# Reshaping a nanobody against a GYD domain-containing protein from Bacillus

Let's begin with the two chains. Residues are counted straight along each one, so the nanobody numbers are not a standard antibody scheme.

Target, a GYD domain-containing protein from Bacillus: MQKYILLAKFNREGNVNIKNISERFSNLHKNYERFGGRILTAYAIVGEYDMVITFEAPDILAVKKIDLAGKLPGMVETKIFPLLDMGEFQQLVTEI

Starting nanobody, our first parent sequence: QVQLQESGGGLVQAGGSLRLSCAASEHRVMRGLLGWFRQAPGKEREFVAAINRSGSYTYYADSVKGRFTISRDNAKRTQYLQMSSLKPEDTAVYYCAARKDGGFSILEEDYDYWGQGTQVTVSS

Predicted complex (target, then binder):
């Protein structure tokens, strides 16, 4: 399982529906789990983006399915990046 | 210093029910996300359930979904784990935990306060 970070920004439609946040958050877990992923942490952001989610997924195809399915309602824009654990990064630095 | 204390563990037959309680020593321990973890013999501690401050949001591990219910009573500084349809695989030491932060996490390292654990044993 590889770790990823997702930044989400609500568009106008997403902001109009913000009062349903608890239901949308529960459905969010199901969306990730449907494709073999799992949410590890989630926060609301005060800034340019509205949410940050860390998650794990088995491969890039699962990540793409999660992203596309999450965008189908037309409420969010996303950016997704793979993560390295800090221990892995520190070890990598010692090798160069 | 103990800031969370579990109670209600014990021996129960498969298919039975059990309610765990977790009392906090101070209101500040209960300000954030609350959770339960469990550790079976020879296994890593695993996430069981979490509940936010207001109680409006709950999340469960797949292995317990539909059988366990987490709840909290902020006035009594207590959280609960109602366990039903218990299986031998649910045998573990159960730990209550609390975050200072209200953000969601299933990662044990993100929880700041821990109980000492209570044994739950499910016989077949």
């Amino acid at each position: 399982m590889q770790k990823y970070i997702l930044l989400a920004k609500f568009n106008r439609e997403g902001n109009v529906n913000i009062k349903n946040i608890s239901e949308r958050f529960s459905n969010l877990h199901k969306n990730y789990e449907r494709f073999g992923g799992r949410i590890l942490t989630a926060y609301a952001i005060v800034g340019e983006y509205d949410m940050v989610i860390t998650f794990e997924a088995p491969d890039i195809l699962a990540v793409k399915k999660i992203d596309l399915a999450g965008k189908l309602p037309g409420m969010v824009e996303t950016k997704i990046f793979p993560l390295l654990d800090m221990g892995e990064f520190q070890q990598l630095v010692t090798e160069i | 210093q103990v800031q969370l204390q579990e109670s209600g563990g014990g021996l129960v037959q498969a298919g039975g029910s059990l309610r765990l309680s977790c009392a906090a020593s101070e209101h500040r321990v209960m300000r954030g996300l609350l959770g339960w973890f469990r550790q079976a013999p020879g296994k890593e501690r695993e996430f069981v359930a979490a509940i936010n401050r207001s109680g409006s949001y709950t999340y469960y591990a797949d292995s317990v979904k539909g059988r366990f219910t987490i709840s909290r009573d902020n006035a009594k500084r207590t959280q609960y784990l109602q366990m039903s349809s218990l299986k031998p695989e649910d045998t573990a030491v159960y730990y209550c935990a609390a975050r200072k932060d209200g953000g969601f996490s299933i990662l044990e390292e993100d929880y700041d306060y821990w109980g000492q654990g209570t044994q739950v044993t499910v016989s077949s």

Everything I show, structures and outcomes alike, is computed: these are predicted changes in binding, and nobody has measured them.

Now the site. One wall is a helix, where the target presents Phe25, Ser26, His29 and Glu33. The other is strand, running from the target's Arg38 through Leu40 and Thr41 to Tyr43, with Met51 on another stretch of strand. So there are greasy patches, some polar edges, and a negative charge at Glu33.

The nanobody meets this with two loops. From CDR2, Tyr57 and Tyr59 lie against the helix, each with a hydrogen bond, to the target's His29 and Glu33 respectively. From CDR3, Phe104 reaches both helix and strand, while Ile106 covers the target's Arg38 and Leu40. Backbone hydrogen bonds tie Phe104 to the target's Ala42 and Ile106 to its Leu40. At the edge, the binder's Arg99 hydrogen-bonds to the target's Tyr43, and its Asp62 sits uncomfortably near Glu33, negative beside negative.

For each round, try to guess the result from the replacement alone.

## Round 1: D110T

Where D110T is made, this binder's predicted affinity climbs, by a plain margin, and the threonine is carried forward. Asp110 is in CDR3 and only grazes the target's Thr41. The new Thr110 makes no lasting contact at all. Perhaps the loop is simply better off without a negative charge that has no partner on the target, but the contacts themselves don't explain the gain.

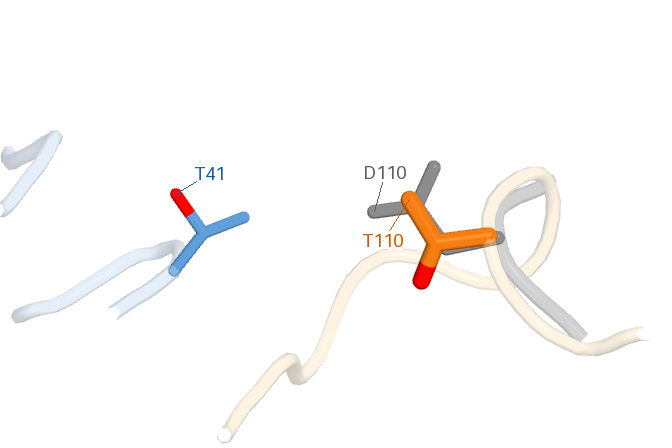
D110T beside the target's Thr41, with the old side chain in gray, the new one in orange and target residues in blue. Here and below, any dashes link polar atoms that lie close in one sampled model; a bond that most other predictions lack is treated as absent in the text.

## Round 2: G103P

Owing to G103P, the complex weakens greatly in the prediction, and the parent sequence stays as it was. Gly103, in CDR3, brushes the target's Ala42 and Tyr43. With proline there, the model can't settle on a trustworthy placement, so there are no new contacts to read. Proline is rigid and lacks the backbone N–H that other residues have; a likely reason is that this stretch of loop can't accept that stiffness.

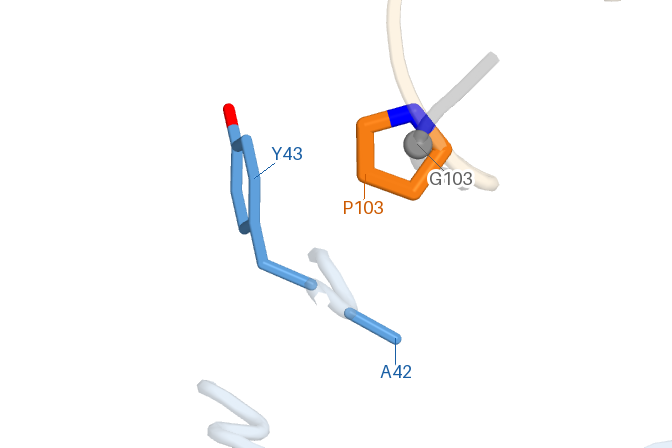
G103P, drawn with the target's Ala42 and Tyr43.

## Round 3: S105N

What happens to predicted binding with S105N is that it goes down, and by a lot. The serine is kept. Ser105 is a small CDR3 residue lightly touching the target's Leu40 and Thr41. For Asn105 the modelled position is too uncertain to interpret. Asparagine is bulkier, and I suspect there is little spare room here.

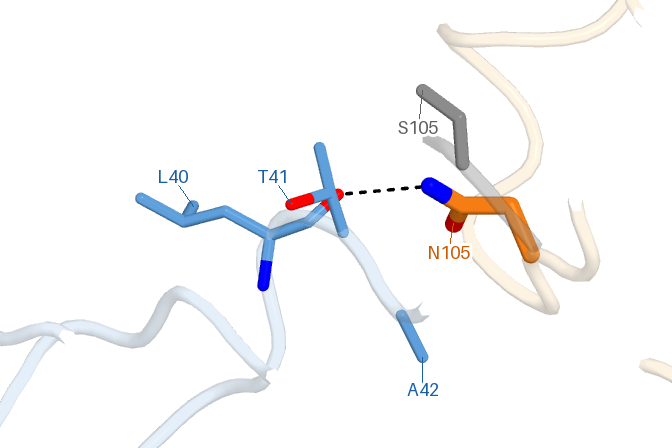
S105N, drawn with the target's Leu40, Thr41 and Ala42.

## Round 4: S105R

Same position, much longer side chain. The effect of S105R on predicted binding is strongly detrimental, and we drop it. The serine's light touch on the target's Leu40 and Thr41 is replaced by an arginine the model can't place reliably. Asparagine and arginine differ in charge, but both are larger than serine, so size is the simplest reading that covers the two.

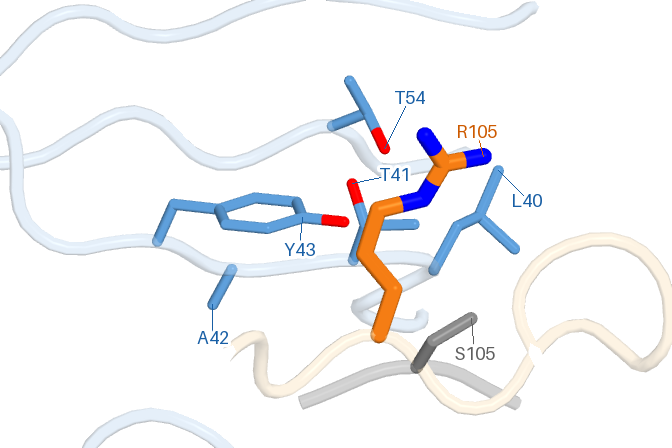
S105R laid onto the earlier design's pose, with the target's Leu40, Thr41, Ala42, Tyr43 and Thr54.

## Round 5: I106Y

Where I106Y is made, this binder's predicted affinity slips badly, so Ile106 remains. That isoleucine rests against the target's Arg38 and Leu40 and shares a backbone hydrogen bond with Leu40. No dependable pose emerges for Tyr106. Tyrosine has a backbone too, so the side chain is the likelier culprit: a big ring with a hydroxyl in place of a compact, greasy branch.

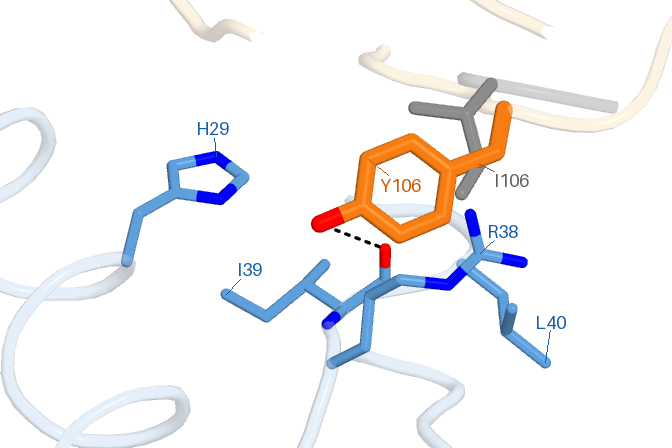
I106Y, drawn with the target's His29, Arg38, Ile39 and Leu40.

## Round 6: F104L

Owing to F104L, the complex is predicted to weaken severely, and the parent sequence keeps its phenylalanine. Phe104 is the busiest side chain in CDR3, touching the target's Phe25, His29, Ile39, Leu40 and Thr41, with a backbone hydrogen bond to Ala42. Where Leu104 ends up is unclear. Leucine is still greasy, which suggests that grease alone isn't enough and that the flat aromatic ring matters.

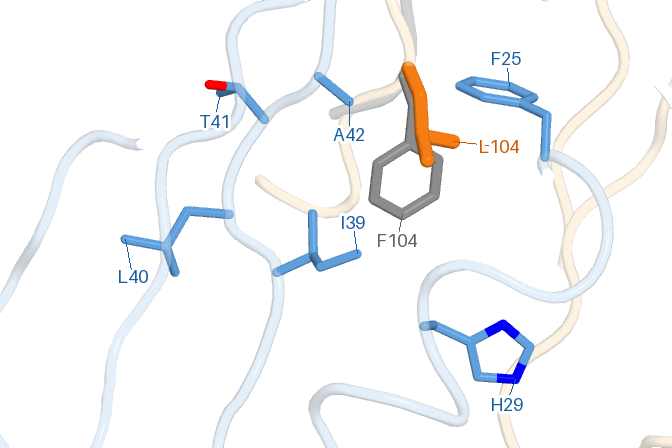
F104L, drawn with the target's Phe25, His29, Ile39, Leu40, Thr41 and Ala42.

## Round 7: Y59D

Over to CDR2. What happens to predicted binding with Y59D is that it goes down sharply, and the tyrosine stays. Tyr59 leans on the target's His29 and Glu33 and hydrogen-bonds to Glu33. Asp59 has no pose we can rely on. The replacement removes the ring and, probably worse, offers a negative charge to a neighborhood that already holds the target's negative Glu33.

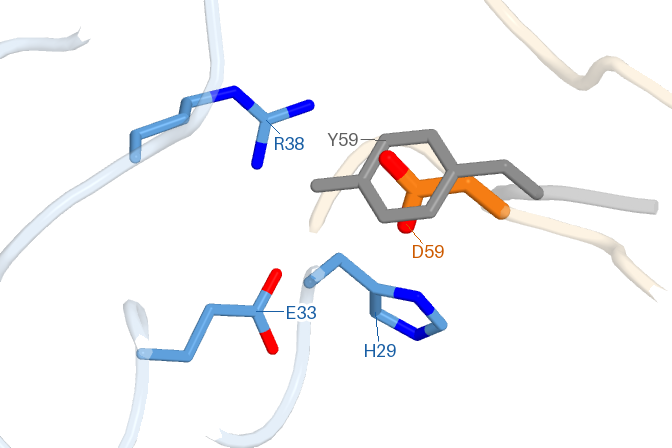
Y59D, drawn with the target's His29, Glu33 and Arg38.

## Round 8: F104H

Back to Phe104, now with a different ring. The effect of F104H on predicted binding is detrimental, plainly though not drastically, and it isn't kept. Phe104 spans the target's helix and strand as before; His104 can't be located with confidence. Histidine is aromatic but polar, so my inference is that this mostly greasy pocket wants a ring without the polarity.

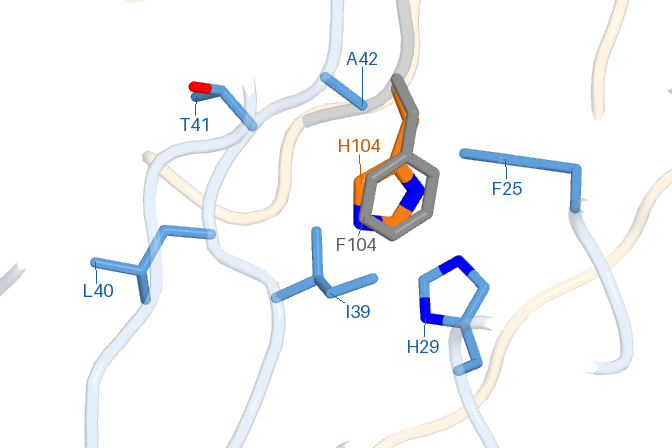
F104H, drawn with the target's Phe25, His29, Ile39, Leu40, Thr41 and Ala42.

## Round 9: Y57N and L107Y

Two replacements at once. Where Y57N and L107Y are made together, this binder's predicted affinity falls a long way, and neither is kept. Tyr57, in CDR2, touches the target's Phe25, Ser26 and His29 and hydrogen-bonds to His29. Leu107, in CDR3, sits on the target's Leu40 and Thr41. Neither new side chain gets a clear position. Asparagine gives up a ring and tyrosine adds one, but made as a pair, they leave us unable to say which does the harm.

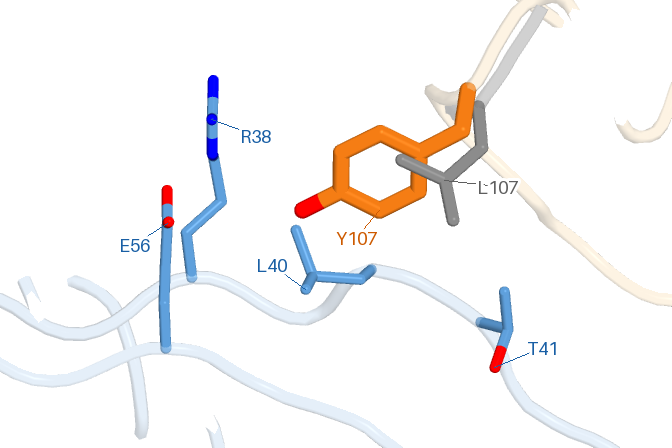
L107Y laid onto the earlier design's pose, with the target's Arg38, Leu40, Thr41 and Glu56.

## Round 10: Y57H

Now position 57 by itself. Owing to Y57H, the complex weakens greatly by prediction, and Tyr57 stays. The tyrosine's contacts are those we just saw, on the target's Phe25, Ser26 and His29. The model is unsure where His57 goes. Histidine is a smaller, more polar ring, and it may cover the target's Phe25 less well.

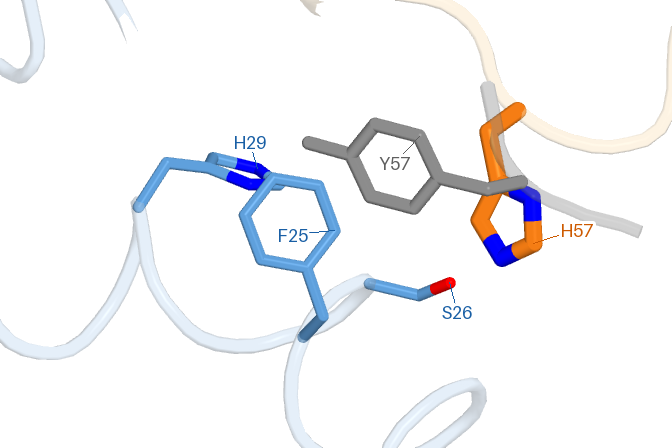
Y57H, drawn with the target's Phe25, Ser26 and His29.

## Round 11: Y59T

What happens to predicted binding with Y59T is that it drops heavily, so the parent sequence is unchanged. Tyr59 has its place on the target's His29 and Glu33. Thr59 keeps a hydroxyl but has no ring, and its pose can't be trusted. Aspartate failed here in the prediction too, and what both variants lack is the large aromatic side chain.

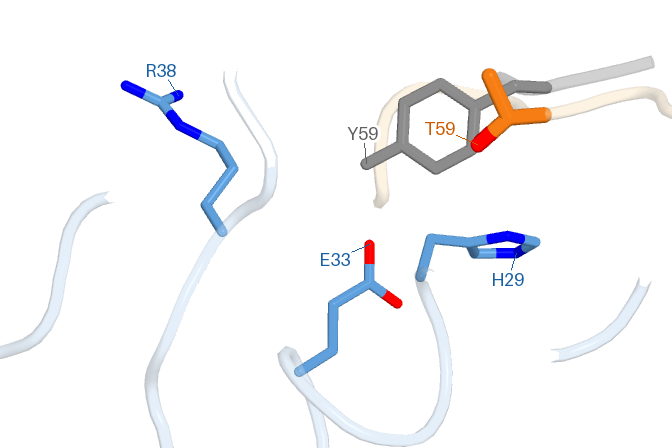
Y59T, drawn with the target's His29, Glu33 and Arg38.

## Round 12: D101T

The effect of D101T on predicted binding is about neutral, and the replacement is not carried forward. Asp101, in CDR3, only skims the target's Tyr43, and Thr101 finds no stable contact. Elsewhere, the binder's Phe104 picks up a touch on the target's Ala42, with no visible benefit. A side chain doing so little at the interface can probably change without much consequence.

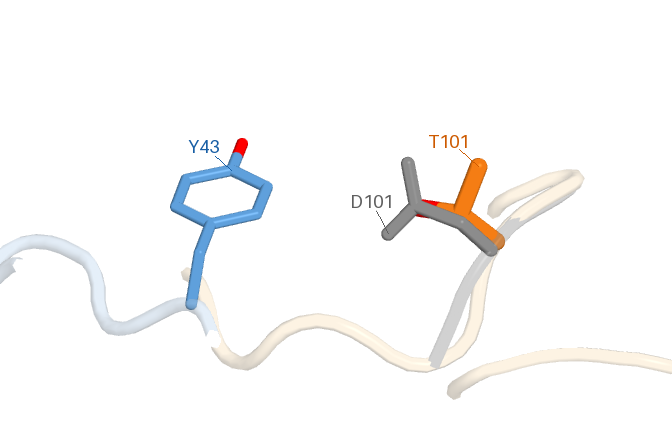
D101T, drawn with the target's Tyr43.

## Round 13: G103F

Proline did badly at this position; here is phenylalanine. Where G103F is made, this binder's predicted affinity climbs plainly, and Phe103 joins the parent sequence. Glycine had only brushed the target's Ala42 and Tyr43. Phe103 lies against the target's Phe25, Ala42 and Met51, and its backbone hydrogen-bonds with Ala42. The likely reason is greasy surface meeting greasy surface, without proline's rigidity.

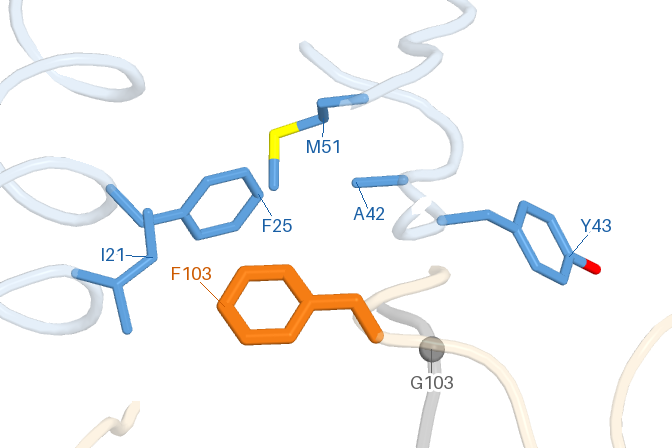
G103F, drawn with the target's Ile21, Phe25, Ala42, Tyr43 and Met51.

## Round 14: Y57H

The histidine again, this time alongside Phe103. Owing to Y57H, the complex is once more predicted to weaken greatly, and Tyr57 stays. As before, the tyrosine holds the target's Phe25, Ser26 and His29, and the model offers no firm position for His57. Having Phe103 nearby evidently doesn't rescue the smaller, more polar ring.

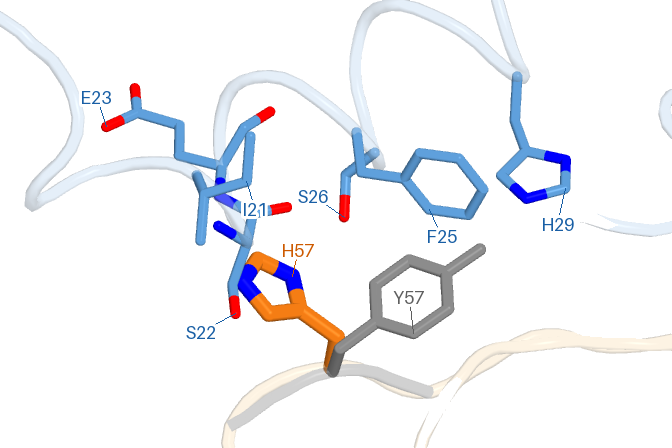
Y57H laid onto the earlier design's pose, with the target's Ile21, Ser22, Glu23, Phe25, Ser26 and His29.

## Round 15: Y57H and F104Y

What happens to predicted binding with Y57H and F104Y together is that it goes down, again by a large margin. Neither is kept. Tyr57 gives up its known contacts on the target's helix, Phe104 its broad footprint across helix and strand, and neither replacement has a readable pose. Y57H alone already did this badly, so the round tells us little about whether an added hydroxyl at 104 is harmful.

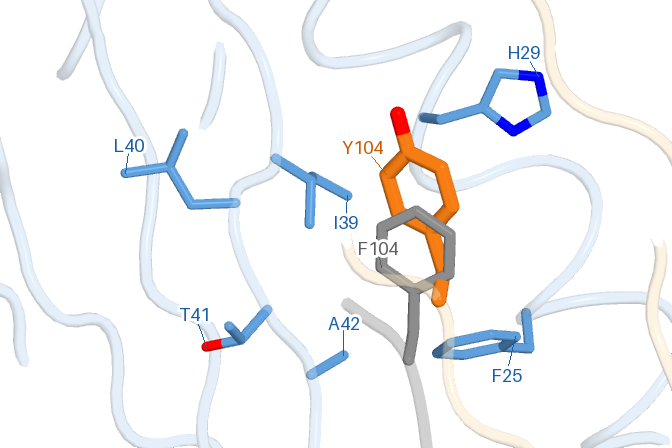
F104Y, drawn with the target's Phe25, His29, Ile39, Leu40, Thr41 and Ala42.

## Round 16: Y57H and R99M

The histidine returns with a new partner. The effect of Y57H with R99M on predicted binding is strongly favorable, and both enter the parent sequence. His57 now touches the target's Ser22, Glu23 and Ser26, with a hydrogen bond to Ser26. Arg99 had a hydrogen bond to the target's Tyr43; Met99 rests on that tyrosine instead.

There are trades. The binder's Tyr59 gains the target's Phe25 but loses its hydrogen bond to Glu33, Ser56 loses one to Ser22, and Phe103 gains Ile21. Since histidine alone did poorly on this same background, the methionine seems to make the difference, perhaps because it is greasy and uncharged against an aromatic ring. R99M was never tried alone, so the benefit may belong to the pair.

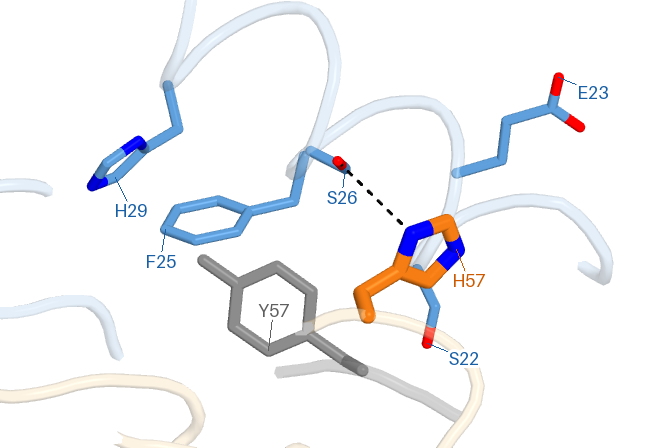
Y57H, drawn with the target's Ser22, Glu23, Phe25, Ser26 and His29.

## Where we end up

The last parent sequence is also the best overall, predicted to bind far better than the start, though its modelled interface earns only moderate confidence. It carries Y57H, R99M, G103F and D110T: QVQLQESGGGLVQAGGSLRLSCAASEHRVMRGLLGWFRQAPGKEREFVAAINRSGSHTYYADSVKGRFTISRDNAKRTQYLQMSSLKPEDTAVYYCAAMKDGFFSILEETYDYWGQGTQVTVSS

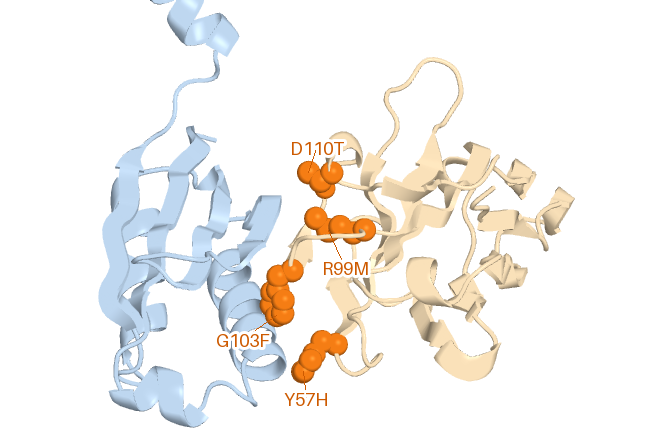
The whole final complex, target in pale blue and binder in pale orange, with the side chains that differ from the start as orange spheres.

## What this target wants from a binder

The predictions favor a greasy, aromatic CDR3 wedged between the target's helix and strand. Position 104 wants phenylalanine: leucine and histidine both lose, and tyrosine remains unresolved. Position 103 rewards phenylalanine, tolerates glycine and suffers with proline. Position 105 should stay small, and 106 favors isoleucine over tyrosine. Leu107 sits well on the target's Leu40 and Thr41, but its only test was muddied by a second replacement.

In CDR2, keep the tyrosine at 59, since neither aspartate nor threonine replaces it. Position 57 depends on its company: tyrosine when 99 is arginine, histidine when 99 is methionine.

Around the target's Glu33, avoid adding negative charge. In the final model the binder's Lys65 forms a salt bridge there, while Asp62 still sits close by with the wrong sign; neither was varied, so their worth is an open question. Positions 101 and 110, at the margins, accept threonine, and at 110 it even helps, for reasons the contacts don't show.